Client: How does a nanobody hold a surface that mixes greasy side chains, exposed backbone and charges of both signs? That is the problem at this site on bacterial guanine deaminase.

The target: MCKNHAIIDQRMSEVVEFSKEHVNAGGIPFTAFVVNDKGEILGRGVNRVLENNDPTAHAEVEAIRDACKNTNKPHLRGMTLIASGEPCAMCYLNALYSGIGKVLFAADANEAAVHGFDYRSTYSMLADFPTRWPILINKHETKGALEPFKILLEKRTLG

The starting nanobody: QVQLVESGGGLVRPGGSLRLSCAASGSNLRFYTMGWYRQAPGKQRELVARITSLGETVYADSVKGRFTISRDNAKNAVYLQMNSLKPEDTAVYYCNAIDTFNTAIEYWGQGTQVTVSS

Structure prediction before any mutation:
């Protein structure tokens, strides 16, 4: 118990220091770690959206990808995401999809917003059904659309 | 591509008023945090006022009570009403937009000159 709190406090300080280093190198103040139940860092991330031309390359997404690569698993069941700034809705969803059991952040979304980084509207927007998002979404009737699904089902039943 | 064009700058006497406008093209401003920054000669650019996509505002201490930022999403524009102008408000004023979905993405206007002089 006490040792877990001390290591988490240390990791929180480190992610904030990492964020400062990233800003000094020209980035924005978003960094993240994925840690296991012993507090060991399995993955690290910084915001790389502009560098990679990847609109999903938020610090949390990068840390989760790094941790999955380093553990050679497509999930992070029960692990903890540690972030310098509170995850936006996309990053929260990514943590959920990966099986992250706990998310800790140093600066919350309201504090980030006061400093010019306001992503709070993403929470309510992504809570709605996709048909209500500002994206034109349609099913396009396509001959044979179910064939790939049937092929996979057939492979699984022949075994 | 978002393009921001400022207007409404000019020469005004101390105590006077000006209203700056920032018109946007290429995207809908409802999805942006909008701001006004200013830069006097030889000084760093500084925040004047910010308005979120939800209408929440933040002001620099030096302008509180004198300046008001507002947005009109239907007109795709943001405004800065500047009252009780002082010589120290003399600067180039820039409109800024920061994407709500990805706050690493931002756009700047070319600026409009405000000069407060006797």

Consultant: It has to cover the nonpolar parts without stranding polar groups. All structures and binding outcomes here are model predictions, and experiments might disagree. Numbering runs sequentially along each chain, without antibody conventions. Changes are always in the nanobody, made to the best design so far, the parent sequence.

Client: What about T33D in CDR1, where threonine grazes target D118?

Consultant: By the model, this candidate is much less likely to bind, and it is dropped. No reliable pose emerges. Repulsion between the two aspartates is a plausible cause.

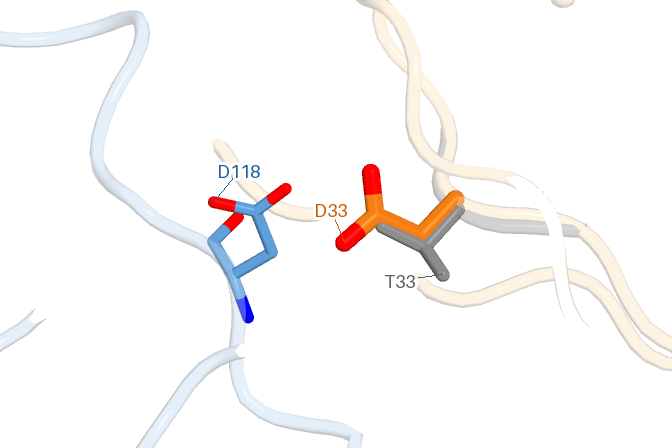
T33D overlaid on the parent's pose near D118, with the old side chain gray, the new one orange and target residues blue. In every panel, a dashed line is a polar contact in that particular model; some don't hold up in repeat predictions, and the text doesn't count them.

Client: Take R30K, R50Y and I98R together. R30 has no steady contact. In CDR2, R50 touches target G116 and hydrogen-bonds to the V114 backbone, while I98 in CDR3 brushes G116.

Consultant: The model rates this more likely to bind, so it becomes the parent sequence. Y50 lies against target V114, H115 and G116, hydrogen-bonding to their backbone. R98 reaches target F117, and K30 still lacks a steady partner. Fuller coverage of this stretch may help, but no single change can take the credit.

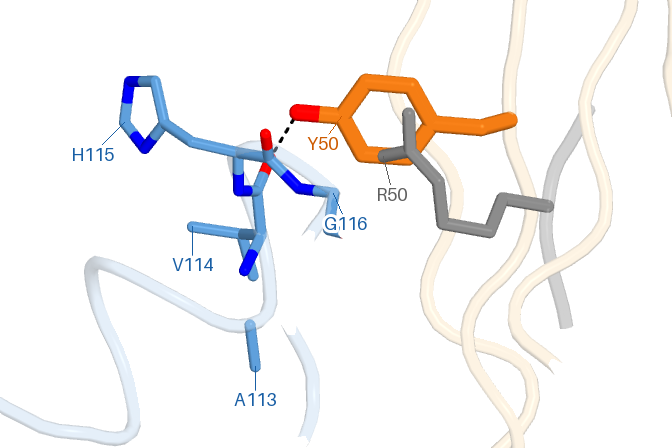
R50Y beside target A113 to G116.

Client: And Y50F with N102S? Y50 has those backbone bonds, and N102 in CDR3 hydrogen-bonds to target H58 and the P55 backbone.

Consultant: Binding is again predicted to be more likely, and both changes carry forward. F50 keeps the packing without the hydrogen bonds, while S102 only skims the target. R98 gains a bond to the target's G116 backbone. The ring at 50 seems to manage without its hydroxyl, though the pair hides each change's effect.

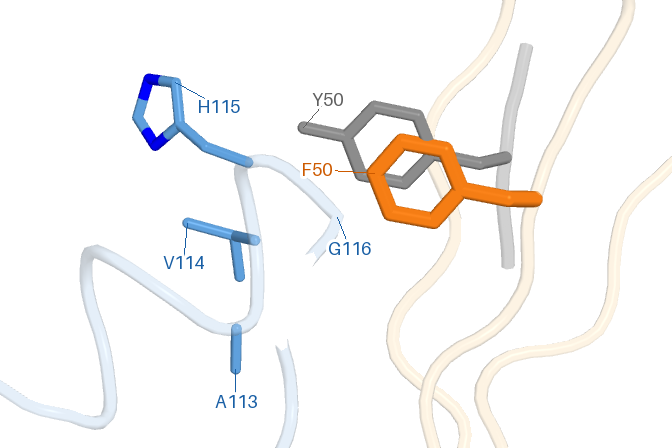
Y50F against target A113 to G116.

Client: How does T100Y fare? This CDR3 threonine hydrogen-bonds to target S121 and the D118 backbone.

Consultant: It is more likely to bind, by the model, and joins the parent sequence. Tyrosine gives up those bonds and rests against target M125. Aromatic rings pair well with methionine, which may repay the loss.

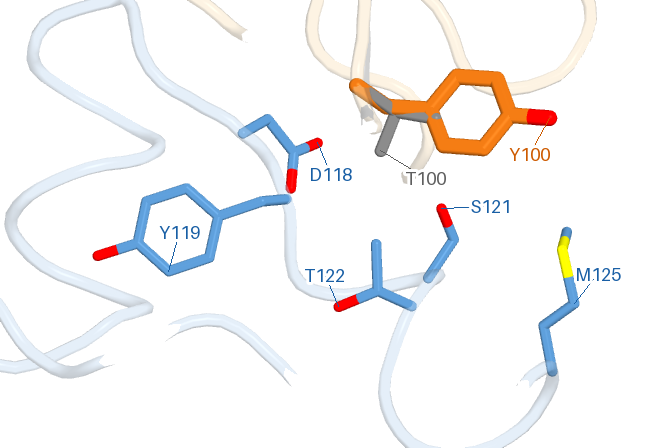
T100Y among target D118, Y119, S121, T122 and M125.

Client: What of F31Y? In CDR1, F31 sits against target S121 and M125.

Consultant: The predicted chance of binding is about the same, so F31 stays. Tyrosine touches the same residues, and its hydroxyl apparently adds little.

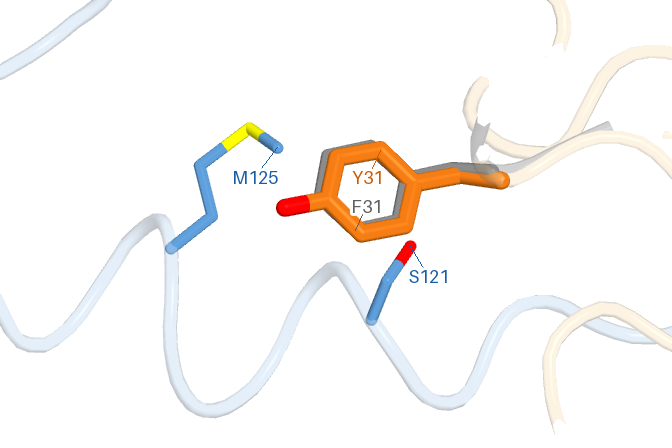
F31Y next to target S121 and M125.

Client: Consider F50W, L54A and F101W. F50 covers target V114 to G116, and L54 in CDR2 leans on R120. F101 in CDR3 contacts target T122, M125 and L126, with a backbone bond to H58.

Consultant: This candidate comes out less likely to bind and is set aside. Both tryptophans keep the old contacts, and W50 adds a bond to the target's V114 backbone. A54 hardly reaches R120, and nanobody E56 now lies near target D118, a like charge. Lost packing or repulsion could contribute.

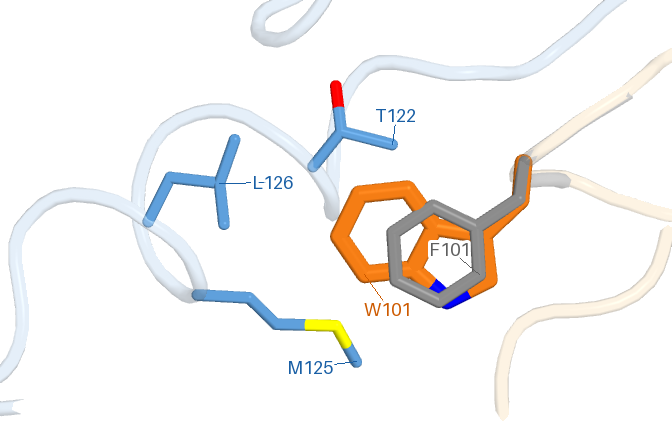
F101W with target T122, M125 and L126.

Client: What happens with L54F and R98S? L54 meets target R120, while R98 rests on F117 and bonds to the G116 backbone.

Consultant: The modelled likelihood of binding falls sharply, and neither is kept. F54 still meets R120, but S98 loses both of arginine's interactions. Serine's short reach is the likelier culprit, though it isn't isolated.

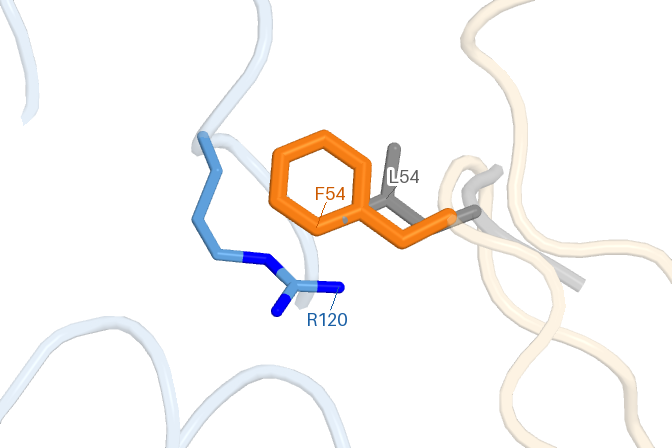
L54F beside target R120.

Client: How about F50R, E56D and S102N? F50 spans target V114 to G116. E56 in CDR2 touches V114 and forms a salt bridge with R120, and S102 skims V49, P55 and H58.

Consultant: By the model, the trio is less likely to bind, leaving the parent sequence unchanged. R50 bonds to the target's V114 backbone but packs only against G116. D56 keeps the salt bridge and loses V114, while N102 recovers its hydrogen bonds. Thinner cover around V114 may be the cost.

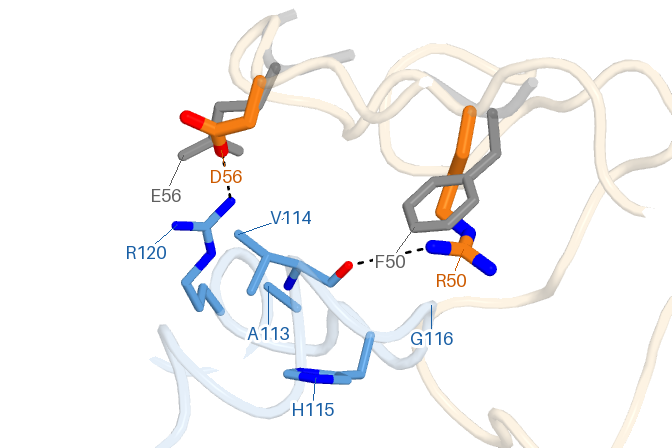
F50R and E56D near target A113 to G116 and R120.

Client: And T52K? This CDR2 threonine lightly touches target A113, D118 and R120.

Consultant: It is far less likely to bind in the model, and is discarded. There is no trustworthy pose to inspect. Lysine might seem a partner for D118, but it could crowd the spot or repel R120.

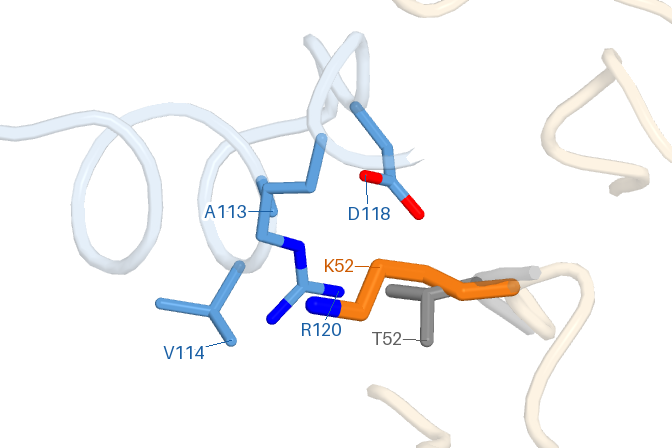
T52K overlaid on the parent's pose near target A113, V114, D118 and R120.

Client: Suppose F31Q comes with F101W. F31 contacts target S121 and M125, and F101 contacts T122, M125 and L126, plus H58 through its backbone.

Consultant: The model finds binding about as likely as before, so the parent sequence stands. Both side chains keep their neighbours, though the H58 bond goes. Position 31 seems not to need a ring, and 101 appears to tolerate a larger one.

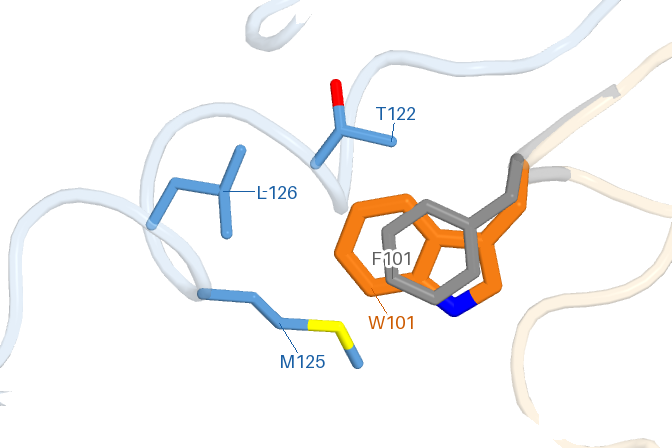
F101W against target T122, M125 and L126.

Client: What does S102N do alone, given serine's faint contact with target V49, P55 and H58?

Consultant: It makes binding more likely, by the model, and is adopted. Asparagine settles against all three, hydrogen-bonding to H58 and the P55 backbone, while nanobody A104 regains target L50. The longer amide probably reaches partners that serine cannot. This also suggests that Y50F drove the earlier paired gain.

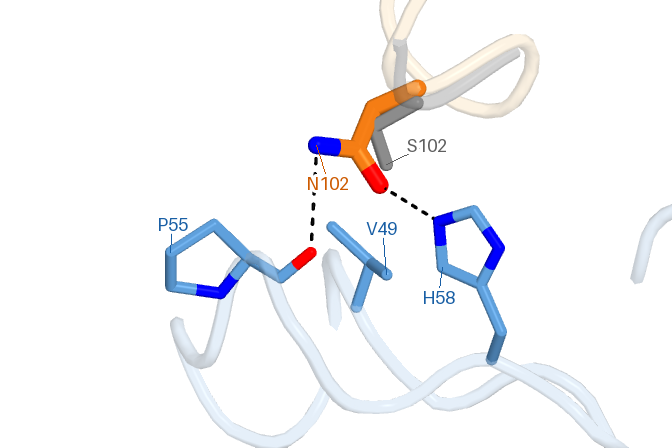
S102N with target V49, P55 and H58.

Client: Then F101Y with A104L? F101 lies against target T122, M125 and L126, and A104 in CDR3 against target L50.

Consultant: This pair is predicted to be much less likely to bind and is rejected. Y101 gains a backbone bond to target H58 but loses L126. L104 spreads across target I28, V49 and L50, while nanobody N102 loses its packing with P55. The hydroxyl may suit a greasy patch poorly, or leucine may displace the loop.

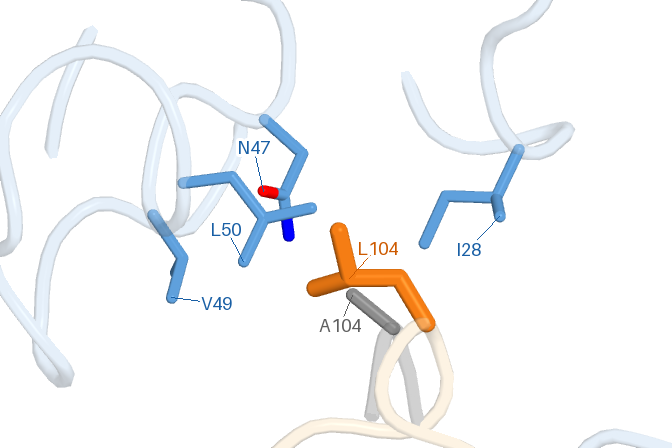
A104L among target I28, N47, V49 and L50.

Client: What about F50L, Y100K and I105F? F50 covers target V114 to G116, Y100 meets M125, and I105 in CDR3 grazes target L50.

Consultant: Binding becomes less likely in the model, so none is retained. F105 gains target V49 and L50, but the new leucine and lysine make only glancing contacts. Nanobody F31 and L54 also lose their packing. Removing two rings plausibly outweighs adding one elsewhere.

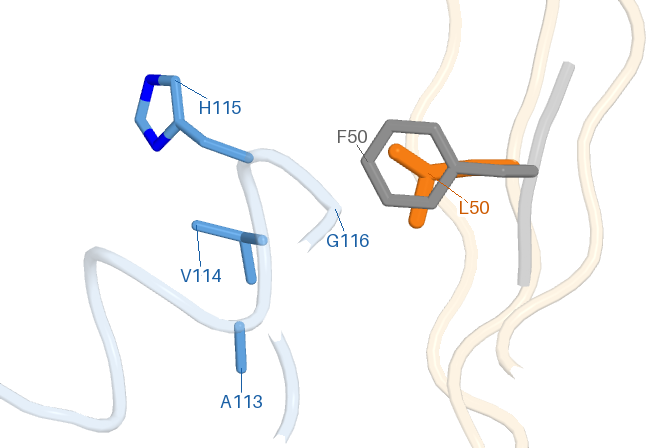
F50L beside target A113 to G116.

Client: And R98P, replacing the arginine that contacts target F117 and the G116 backbone?

Consultant: The model makes this candidate far less likely to bind, and R98 stays. Proline loses both interactions, and nanobody N102 and A104 lose packing too. Like serine, it probably lacks the reach, and it may also distort CDR3.

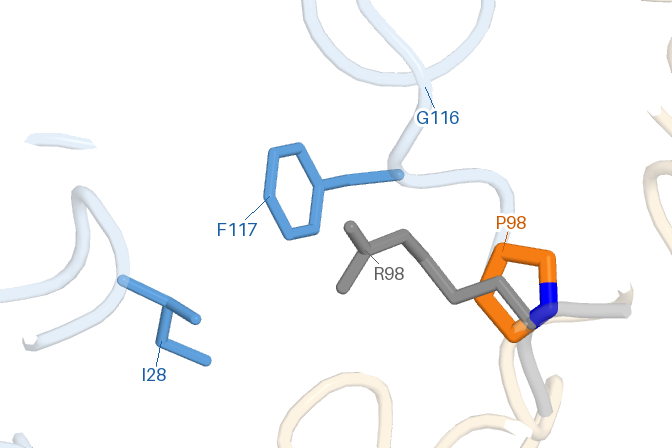
R98P near target I28, G116 and F117.

Client: How do T33G and T52H fare? T33 brushes target G116 and D118, and T52 brushes A113, D118 and R120.

Consultant: Together they are much less likely to bind, by the model, and are dropped. No dependable pose forms, so contacts cannot explain it. Histidine might crowd position 52, as lysine may have, or glycine might loosen CDR1.

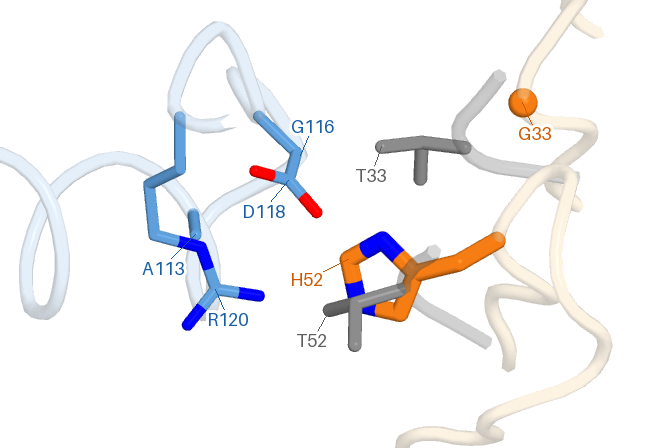
T52H and T33G overlaid on the parent's pose near target A113, G116, D118 and R120.

Client: What about Y100I, where tyrosine rests on target M125?

Consultant: Predicted binding is far less likely, so tyrosine remains. Isoleucine loses M125, and nanobody F31 slips off target S121 and M125. Greasiness alone seems insufficient: isoleucine offers neither tyrosine's reach nor threonine's hydrogen bonds.

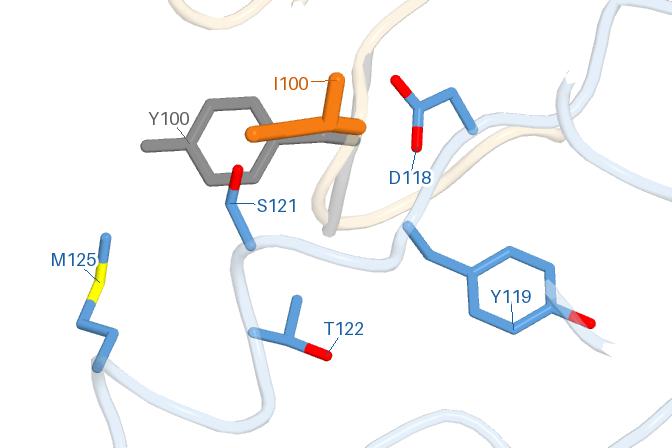
Y100I among target D118, Y119, S121, T122 and M125.

Client: Which design comes out best?

Consultant: The parent sequence after S102N, which differs from the start by R30K, R50F, I98R and T100Y. By the model, it is far more likely to bind than the start, with a confidently predicted interface.

Its sequence: QVQLVESGGGLVRPGGSLRLSCAASGSNLKFYTMGWYRQAPGKQRELVAFITSLGETVYADSVKGRFTISRDNAKNAVYLQMNSLKPEDTAVYYCNARDYFNTAIEYWGQGTQVTVSS

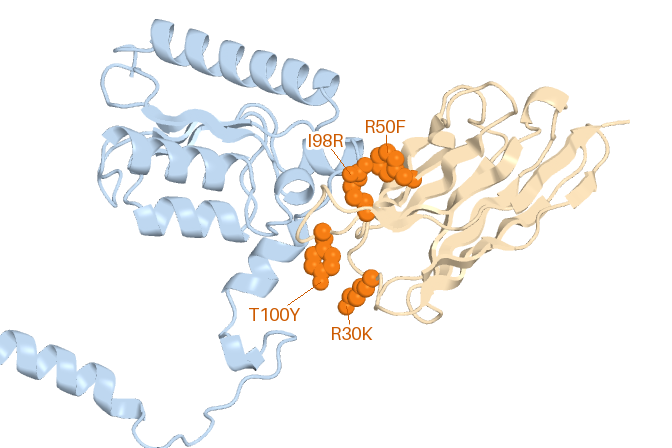
The final complex, with the target pale blue, the nanobody pale orange and changed side chains as orange spheres.

Client: So what does this target want?

Consultant: The predictions favor phenylalanine at nanobody position 50 over target V114 to G116, and arginine at 98 reaching G116 and F117. They favor tyrosine at 100 and phenylalanine or tryptophan at 101 around target M125, with asparagine at 102 bonding to P55 and H58. In support, nanobody L54 and E56 meet target R120, S53 bonds to D118, and T103 contacts F117 and Y119. Position 31 seems tolerant.

They argue against an acid at 33, bulk at 52, short side chains at 98 and isoleucine at 100. Pairing a hydroxyl at 101 with extra bulk at 104 also looks best avoided.